The site on this bacterial stress-response A/B barrel domain-containing protein poses a problem of mixed chemistry. A phenylalanine, alanines and prolines lie among acidic and basic side chains, so a binder meets nonpolar surface and water-loving charges side by side.

Target sequence: MIRHCVFIRFKPTISPAYKAELFNEIDSLKDRLPGMAAVHIGTNVSPEEGMDKGFGDGFIVDFEDSFSRDAYLADPEHRETGARLVAAAEGGIAGILVYDLETDD

Starting design, a 74-residue helical minibinder: GKSRAEQRAEVKAELAVLYAEGKRLLAAIEATFDRDLEENGGEPNPENRAYFERLIRELAGKFRARRQELRRLR

Here is the predicted structure of the unmutated complex.
């Protein structure tokens, strides 16, 4: 399984409604793309203050395998939503942290 | 019959072939999308999109089946 973790430092002008819109677009891809097992959306609830480096919002996508993750990345709708996420992030890509974990499950 | 280790090796070899096929398919999809944006200002051909989505779904199904077989053979 591939856990695709995306954490975002949004610009302060981005409304909660727009964040939800972008994240719901990512979530909706699981209805169409194969091997997209789950999407977990949320904010940082860690009690360890100052350790999130401002990346307070994000999502994690669980993929069955690396092919499913690669198909998601190549999908035109994902690419469009991704461009809007970059535009909404503080400093563009500097405000987006991506980390993929591979697990045995 | 074949041993369990031999059966697992065959499934892994099949997965490697499927992965190479998948990489080629995804590269073709990305090239088609980039060409459409360049030539038409983002006017994609919906029949090509539906065709690629079907091929992706078929290939993902083969990956899923082979991964399930490996778990059964552990």
């Amino acid at each position: 399984m591939i856990r695709h973790c995306v954490f975002i430092r949004f610009k302060p002008t981005i409304s909660p409604a727009y964040k939800a819109e972008l994240f719901n677009e990512i979530d909706s891809l699981k209805d169409r793309l194969p091997g997209m097992a789950a999407v977990h959306i949320g904010t940082n609830v860690s009690p360890e203050e100052g350790m999130d480096k401002g990346f307070g919002d994000g999502f994690i996508v669980d993929f069955e395998d690396s092919f499913s993750r690669d198909a998601y990345l190549a999908d035109p709708e994902h690419r469009e939503t991704g461009a809007r996420l970059v535009a909404a992030a503080e400093g563009g890509i500097a405000g987006i942290l991506v980390y993929d974990l591979e697990t045995d499950d | 019959g074949k041993s369990r280790a031999e059966q697992r090796a065959e499934v892994k070899a099949e997965l490697a072939v499927l992965y190479a096929e998948g990489k080629r398919l995804l590269a073709a999809i990305e090239a088609t999308f980039d060409r459409d944006l360049e030539e038409n200002g983002g006017e994609p051909n919906p029949e090509n999109r539906a065709y690629f989505e079907r091929l992706i779904r078929e290939l993902a199904g083969k990956f899923r089946a082979r991964r399930q077989e490996l778990r059964r053979l552990r």

All structures and binding effects here are computed, not measured. Each round makes substitutions in the best binder so far, called the parent.

## Round 1: R64Q

Would the R64Q variant be preferred over the parent for engaging the target?

Prediction: No, the parent is expected to bind better and is kept. Arg64, on the binder's second helix, forms a salt bridge with target Glu64. Neutral glutamine cannot supply that charge pairing, which may explain why the variant has no reliably modelled position on the target.

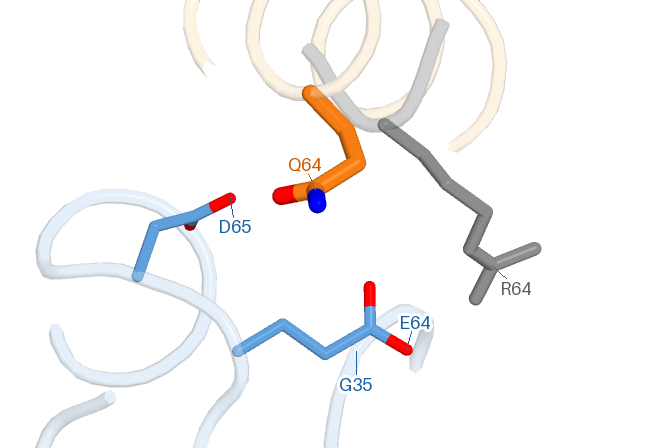
R64Q, with the old side chain gray, the new one orange, and target Gly35, Glu64 and Asp65 blue. Here and below, any dashes link polar atoms that lie close in one sampled model; the text goes by what most predictions agree on, which may be fewer bonds.

## Round 2: E30V

Would you expect E30V to loosen the binder's hold?

Prediction: No, it greatly tightens the modelled hold, and this variant becomes the parent. On the binder's first helix, Glu30 and Val30 both rest against target Ala74. A nonpolar side chain probably suits that methyl group better than a carboxylate, which is costly to withdraw from water.

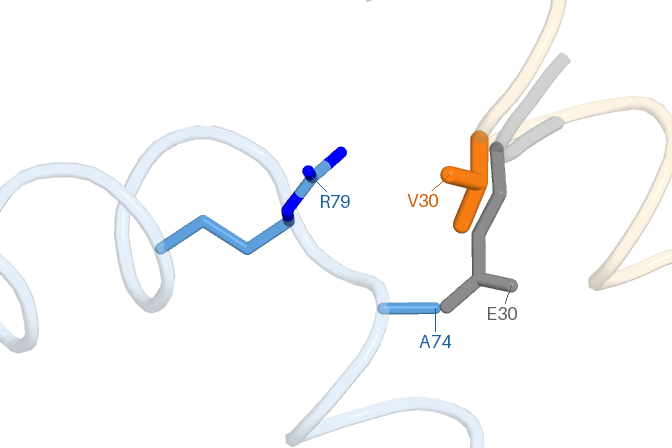
E30V with target Ala74 and Arg79.

## Round 3: F33Q and R49E

Is the variant with F33Q and R49E a poorer binder than the parent?

Prediction: No, it is computed to be about equivalent, and the parent stays. In the first helix, Phe33 lies against target Pro76, which Gln33 only grazes. In the second, Glu49 gives up Arg49's salt bridge to target Glu77 but removes a positive charge near target Arg32. Binder Val30 also leaves target Ala74. Losses and relief may cancel, or each may be small.

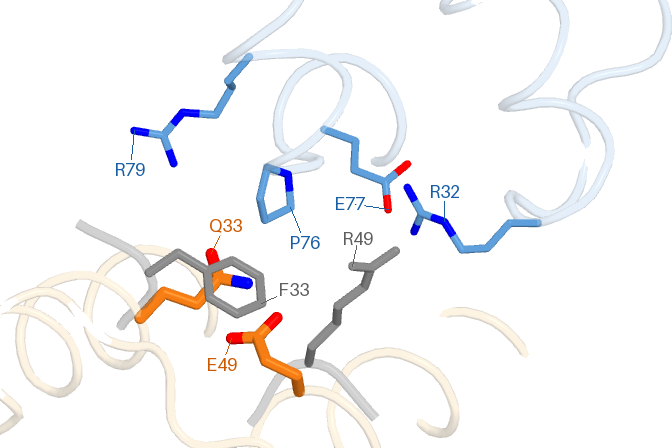
F33Q and R49E with target Arg32, Pro76, Glu77 and Arg79.

## Round 4: G22K and R67E

Would G22K with R67E tighten or loosen the grip on the target?

Prediction: The computed grip loosens sharply, with no dependable arrangement of the complex, so neither is kept. First-helix Gly22 only brushes target Phe67, while second-helix Arg67 forms a salt bridge with target Asp65. Lysine could crowd the ring and glutamate could repel the aspartate, but their effects cannot be separated here.

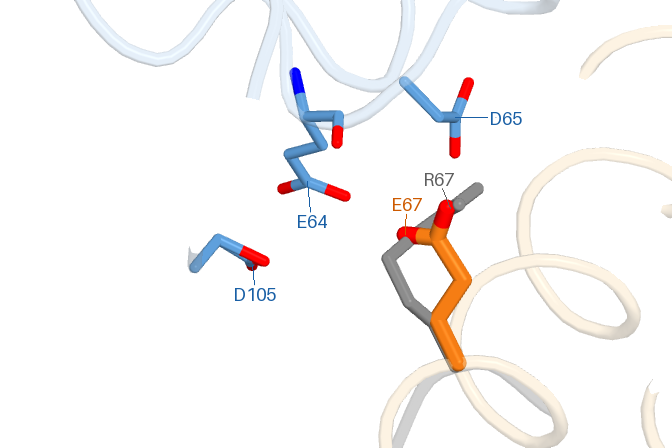
R67E, overlaid on the parent's pose, with target Glu64, Asp65 and Asp105.

## Round 5: F63Y

Would the F63Y variant be favored over the parent?

Prediction: No, the parent is expected to bind far better and remains. Phe63, on the second helix, sits against target Phe67, whereas the tyrosine variant cannot be placed with confidence. The added hydroxyl may be too bulky or too polar for this spot.

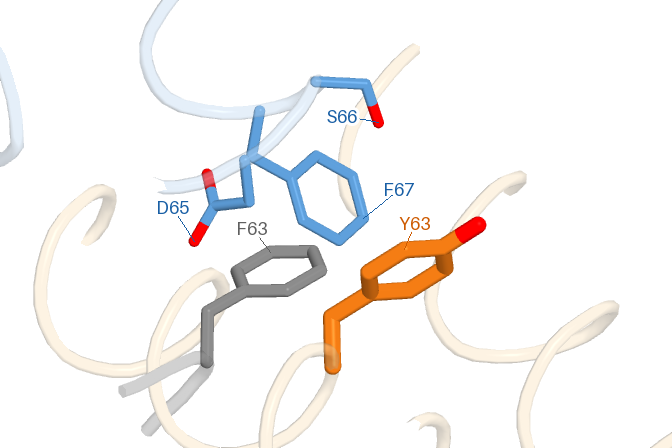
F63Y with target Asp65, Ser66 and Phe67.

## Round 6: R67K

Would you expect R67K to weaken the hold on the target?

Prediction: Yes, the modelled hold weakens greatly, so Arg67 stays. It lies along target Asp65 and pairs with its charge, while lysine yields no convincing complex. Positive charge alone seems insufficient, perhaps because arginine's reach and flat, hydrogen-bonding guanidinium group are needed.

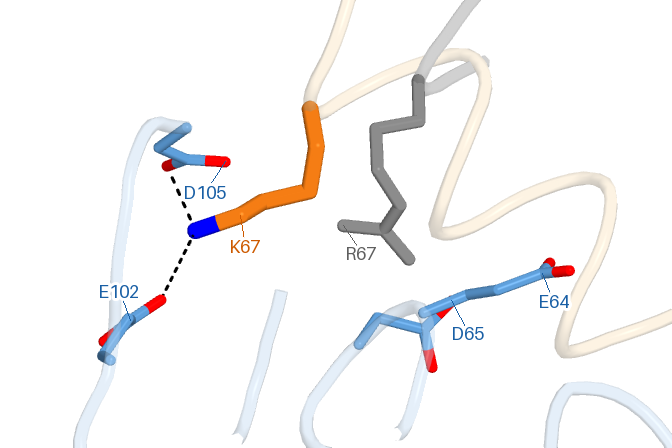
R67K with target Glu64, Asp65, Glu102 and Asp105.

## Round 7: I56V and F63I

Do I56V and F63I together make a poorer binder than the parent?

Prediction: No, they make a better predicted binder, and both carry forward. These smaller second-helix residues keep their predecessors' partners: Val56 meets target Pro34 and Phe67, and Ile63 meets the same ring. Binder Tyr19 gains packing and a hydrogen bond with target Asp65. Less bulk may let the helices settle more snugly, though neither substitution can claim the credit alone.

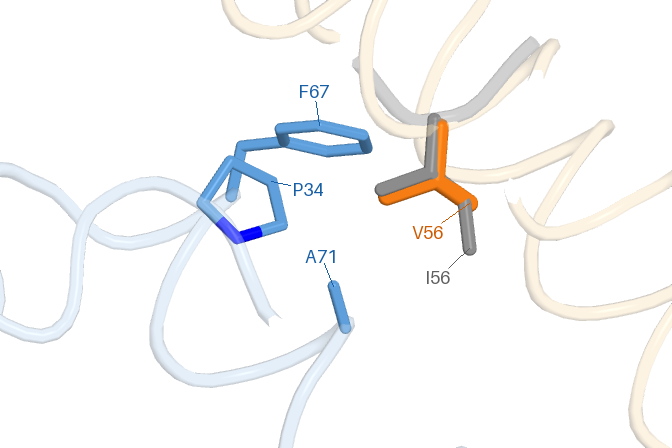
I56V with target Pro34, Phe67 and Ala71.

## Round 8: V30I

Would V30I tighten or loosen the grip?

Prediction: Likely neither, as computed binding is about the same, and Val30 stays. Both side chains contact target Ala74 from the first helix. Each is branched and nonpolar, and isoleucine's extra carbon apparently adds little.

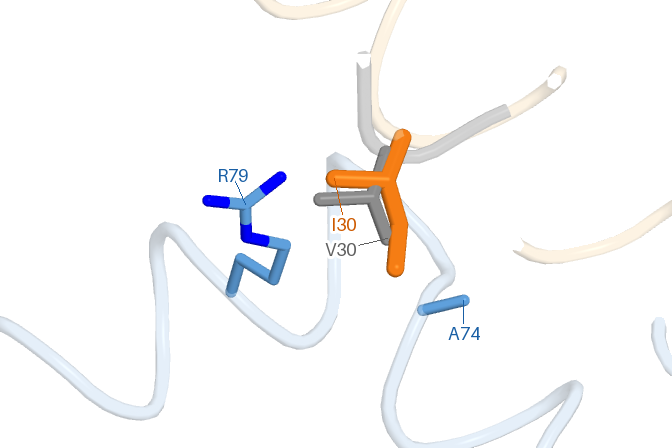
V30I with target Ala74 and Arg79.

## Round 9: F33L and L59R

Would a variant carrying F33L and L59R be preferred over the parent?

Prediction: No, the parent is modelled to bind far better and is retained. Its Phe33 contacts target Pro76 and Arg79, and its second-helix Leu59 contacts target Phe67. The variant has no trustworthy placement. A charge beside the target's ring is a plausible cause, but this pair alone cannot establish that.

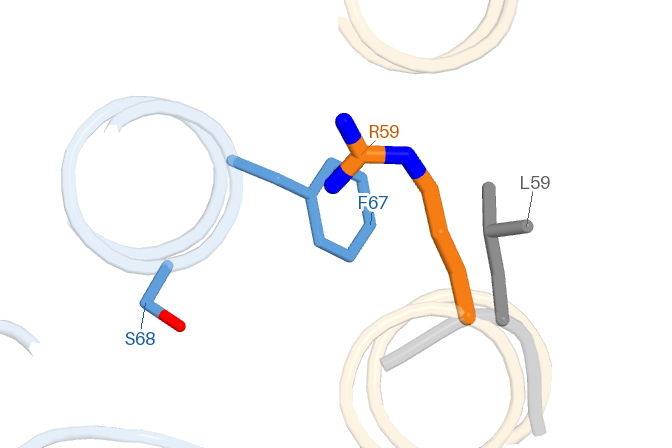
L59R, overlaid on the parent's pose, with target Phe67 and Ser68.

## Round 10: F33L

Would you expect F33L alone to loosen the hold?

Prediction: No, the predicted hold is essentially unchanged, and the parent stays. Leu33 keeps the contact with target Pro76 but not Arg79, and binder Leu26 slips off target Ala74. This tolerance points to L59R, alone or in combination, as the trouble in the previous round.

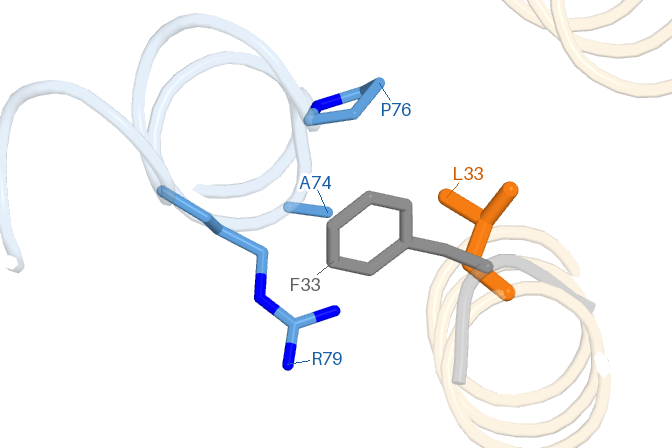
F33L with target Ala74, Pro76 and Arg79.

## Round 11: R57I and A60M

Is the variant with R57I and A60M a poorer binder than the parent?

Prediction: Yes, it is computed to be poorer and is set aside. On the second helix, Arg57 and Ile57 both merely skim target Pro34. Met60 keeps Ala60's contacts with target Pro34 and Phe67 and also reaches target Ser68. Binder Glu53 nears the like-charged target Asp75, and binder Leu26 loses target Ala74. Methionine's bulk may shift the fit, but the contacts do not settle the cause.

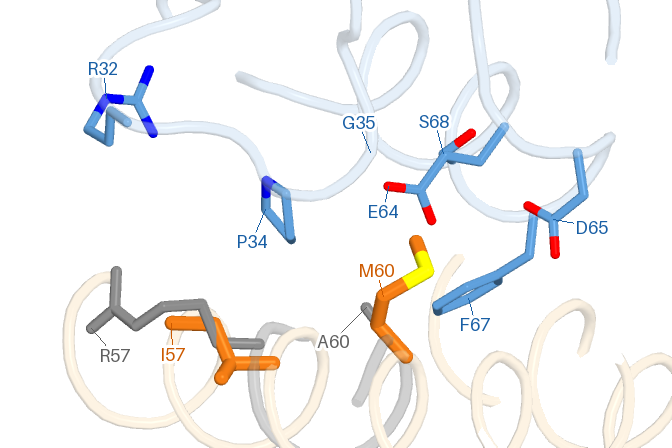
A60M and R57I with target Arg32, Pro34, Phe67 and Ser68.

## Round 12: L26D

Would L26D strengthen or weaken the grip?

Prediction: It greatly weakens the modelled grip, so Leu26 remains. This first-helix leucine spans target Phe67, Asp70, Ala71 and Ala74. Aspartate touches only target Asp70 and Ala74, setting one negative charge beside another. Binder Tyr19 also loses its packing with target Asp65, and binder Arg67 and Arg71 lose salt bridges to target Asp105. Lost nonpolar coverage and repulsion probably both contribute.

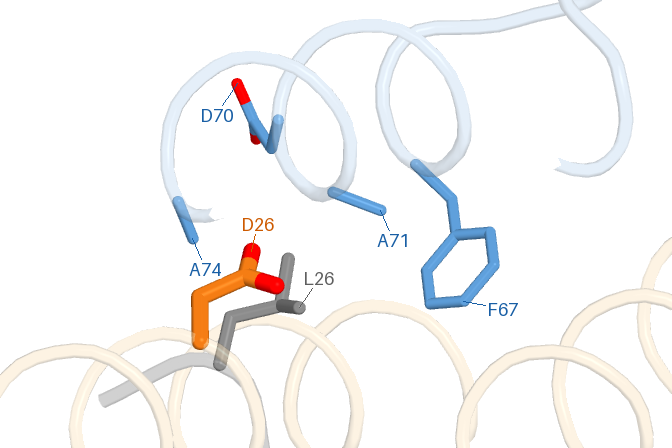
L26D with target Phe67, Asp70, Ala71 and Ala74.

## Round 13: R49L

Would the R49L variant engage the target better than the parent?

Prediction: No, neither is expected to bind better, and Arg49 stays. Leucine trades this second-helix residue's salt bridge with target Glu77 for contact with target Pro76. The two interactions may be of similar, modest worth.

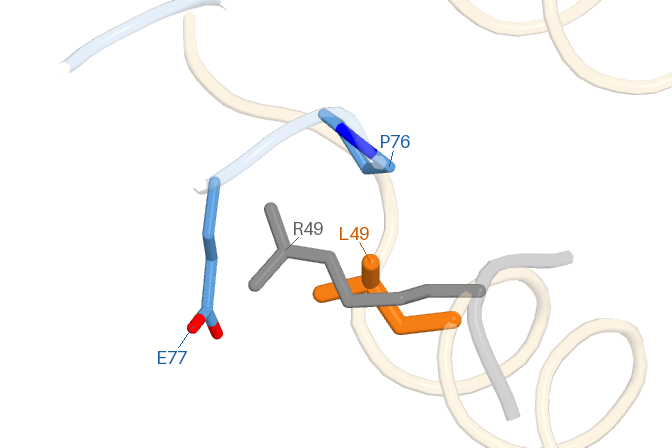
R49L with target Pro76 and Glu77.

## Round 14: P44A

Would you expect P44A to loosen the binder's hold?

Prediction: No, the computed hold is about the same, and the parent is kept. Pro44, in the binder's loop, scarcely reaches target Pro76, and alanine makes no consistent contact. There seems to be little to lose here.

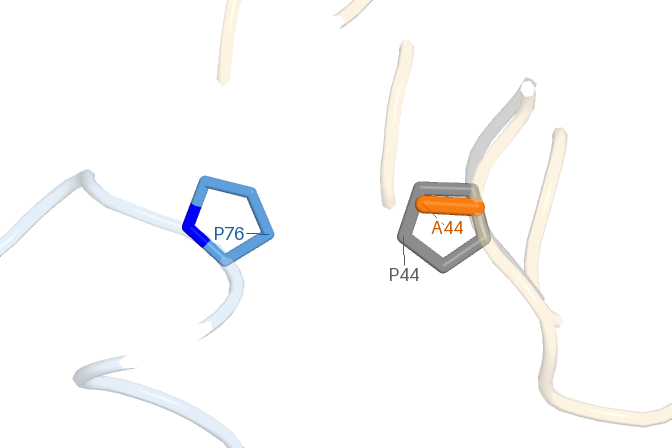
P44A with target Pro76.

## Round 15: R57V

Is the R57V variant a poorer binder than the parent?

Prediction: No, it is modelled as equivalent, so Arg57 remains. Arginine grazes target Arg32 and Pro34, and valine only the latter. Tolerance of this isoleucine-like residue suggests, without proving it, that A60M causes the decline in round 11.

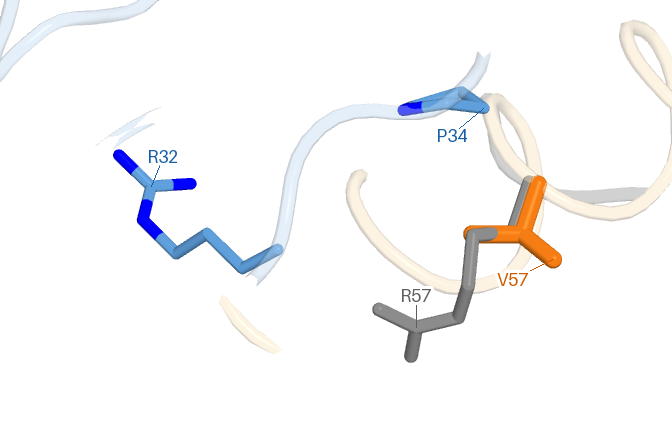
R57V with target Arg32 and Pro34.

## Round 16: L26K and D34E

Would L26K with D34E tighten or loosen the grip?

Prediction: They are expected to loosen it severely, and both are dropped. In the parent's first helix, Leu26 covers the patch around target Phe67 and Ala71, while Asp34 forms a salt bridge with target Arg79. No reliable complex emerges for the variant. Putting a charge at position 26 is the more drastic change, although lengthening the acid could also matter.

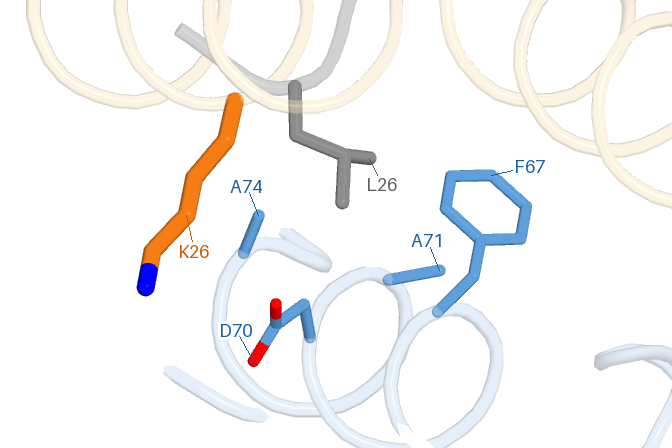
L26K with target Phe67, Asp70, Ala71 and Ala74.

## Round 17: I29Y

Would the I29Y variant be preferred over the parent?

Prediction: Yes, it is predicted to bind better and becomes the parent. First-helix Ile29 hardly meets target Ala74, whereas Tyr29 rests against target Pro76. Aromatic rings often pack well against proline, which may outweigh binder Glu53 moving near the like-charged target Asp75.

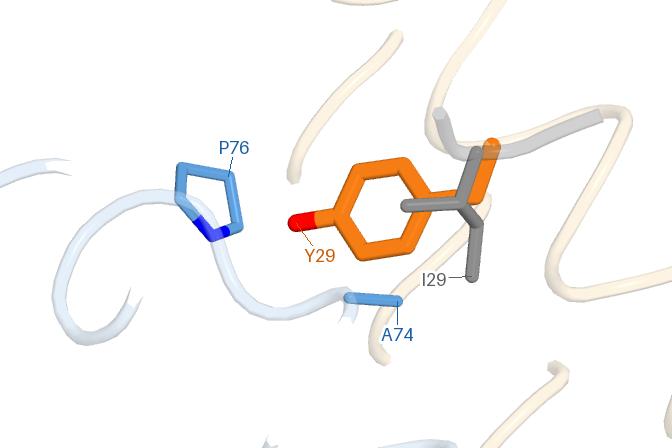
I29Y with target Ala74 and Pro76.

## Round 18: L26K

Would you expect L26K alone to loosen the hold?

Prediction: Yes, the modelled hold is far looser, and Leu26 stays. Lysine gains a salt bridge with target Asp70 and still touches target Ala74, but loses leucine's contacts with target Phe67 and Ala71. Since either charge fares badly here, nonpolar coverage appears to matter more than charge pairing.

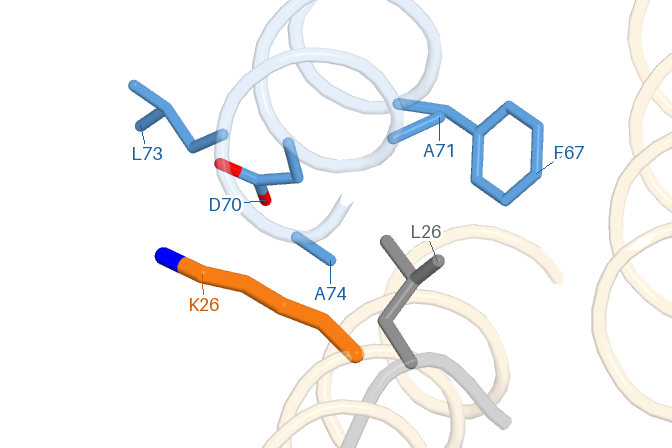
L26K with target Phe67, Asp70, Ala71, Leu73 and Ala74.

## What the predictions favor

The best design carries E30V, I56V, F63I and I29Y, and is predicted to bind far better than the start, with a confidently modelled interface.

Its sequence: GKSRAEQRAEVKAELAVLYAEGKRLLAAYVATFDRDLEENGGEPNPENRAYFERLVRELAGKIRARRQELRRLR

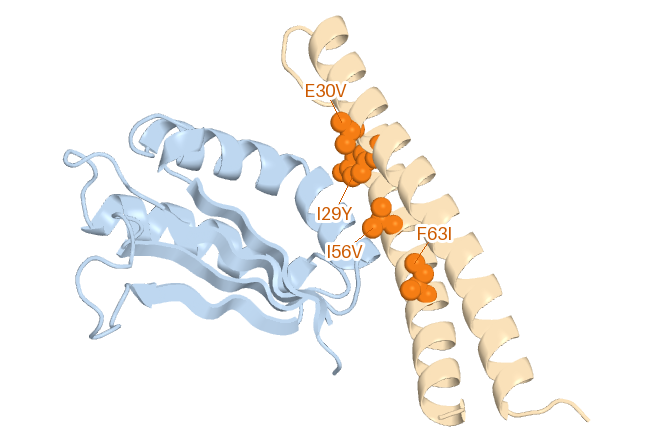
The final complex, with the target pale blue, the binder pale orange, and side chains that differ from the start as orange spheres.

The predictions favor nonpolar cover for target Phe67 and its neighbors, supplied by binder Leu26, Val56, Leu59, Ala60 and Ile63. Along the first helix, they favor valine or isoleucine at position 30 against target Ala74, and tyrosine at 29 against target Pro76. At the acidic edge, they favor binder Arg64 facing target Glu64, and binder Arg67 beside target Asp65 and Asp105. Binder Tyr19, Asp34 and Glu53 add polar links to target Asp65, Arg79 and Arg32 respectively, though none is tested alone. Binder positions 33, 44, 49 and 57 each tolerate some change.

The binder substitutions to avoid are a charge at 26, glutamate at 30, tyrosine at 63, glutamine at 64 and even lysine at 67. On the less direct evidence of paired substitutions, the predictions also favor keeping position 59 uncharged and position 60 small.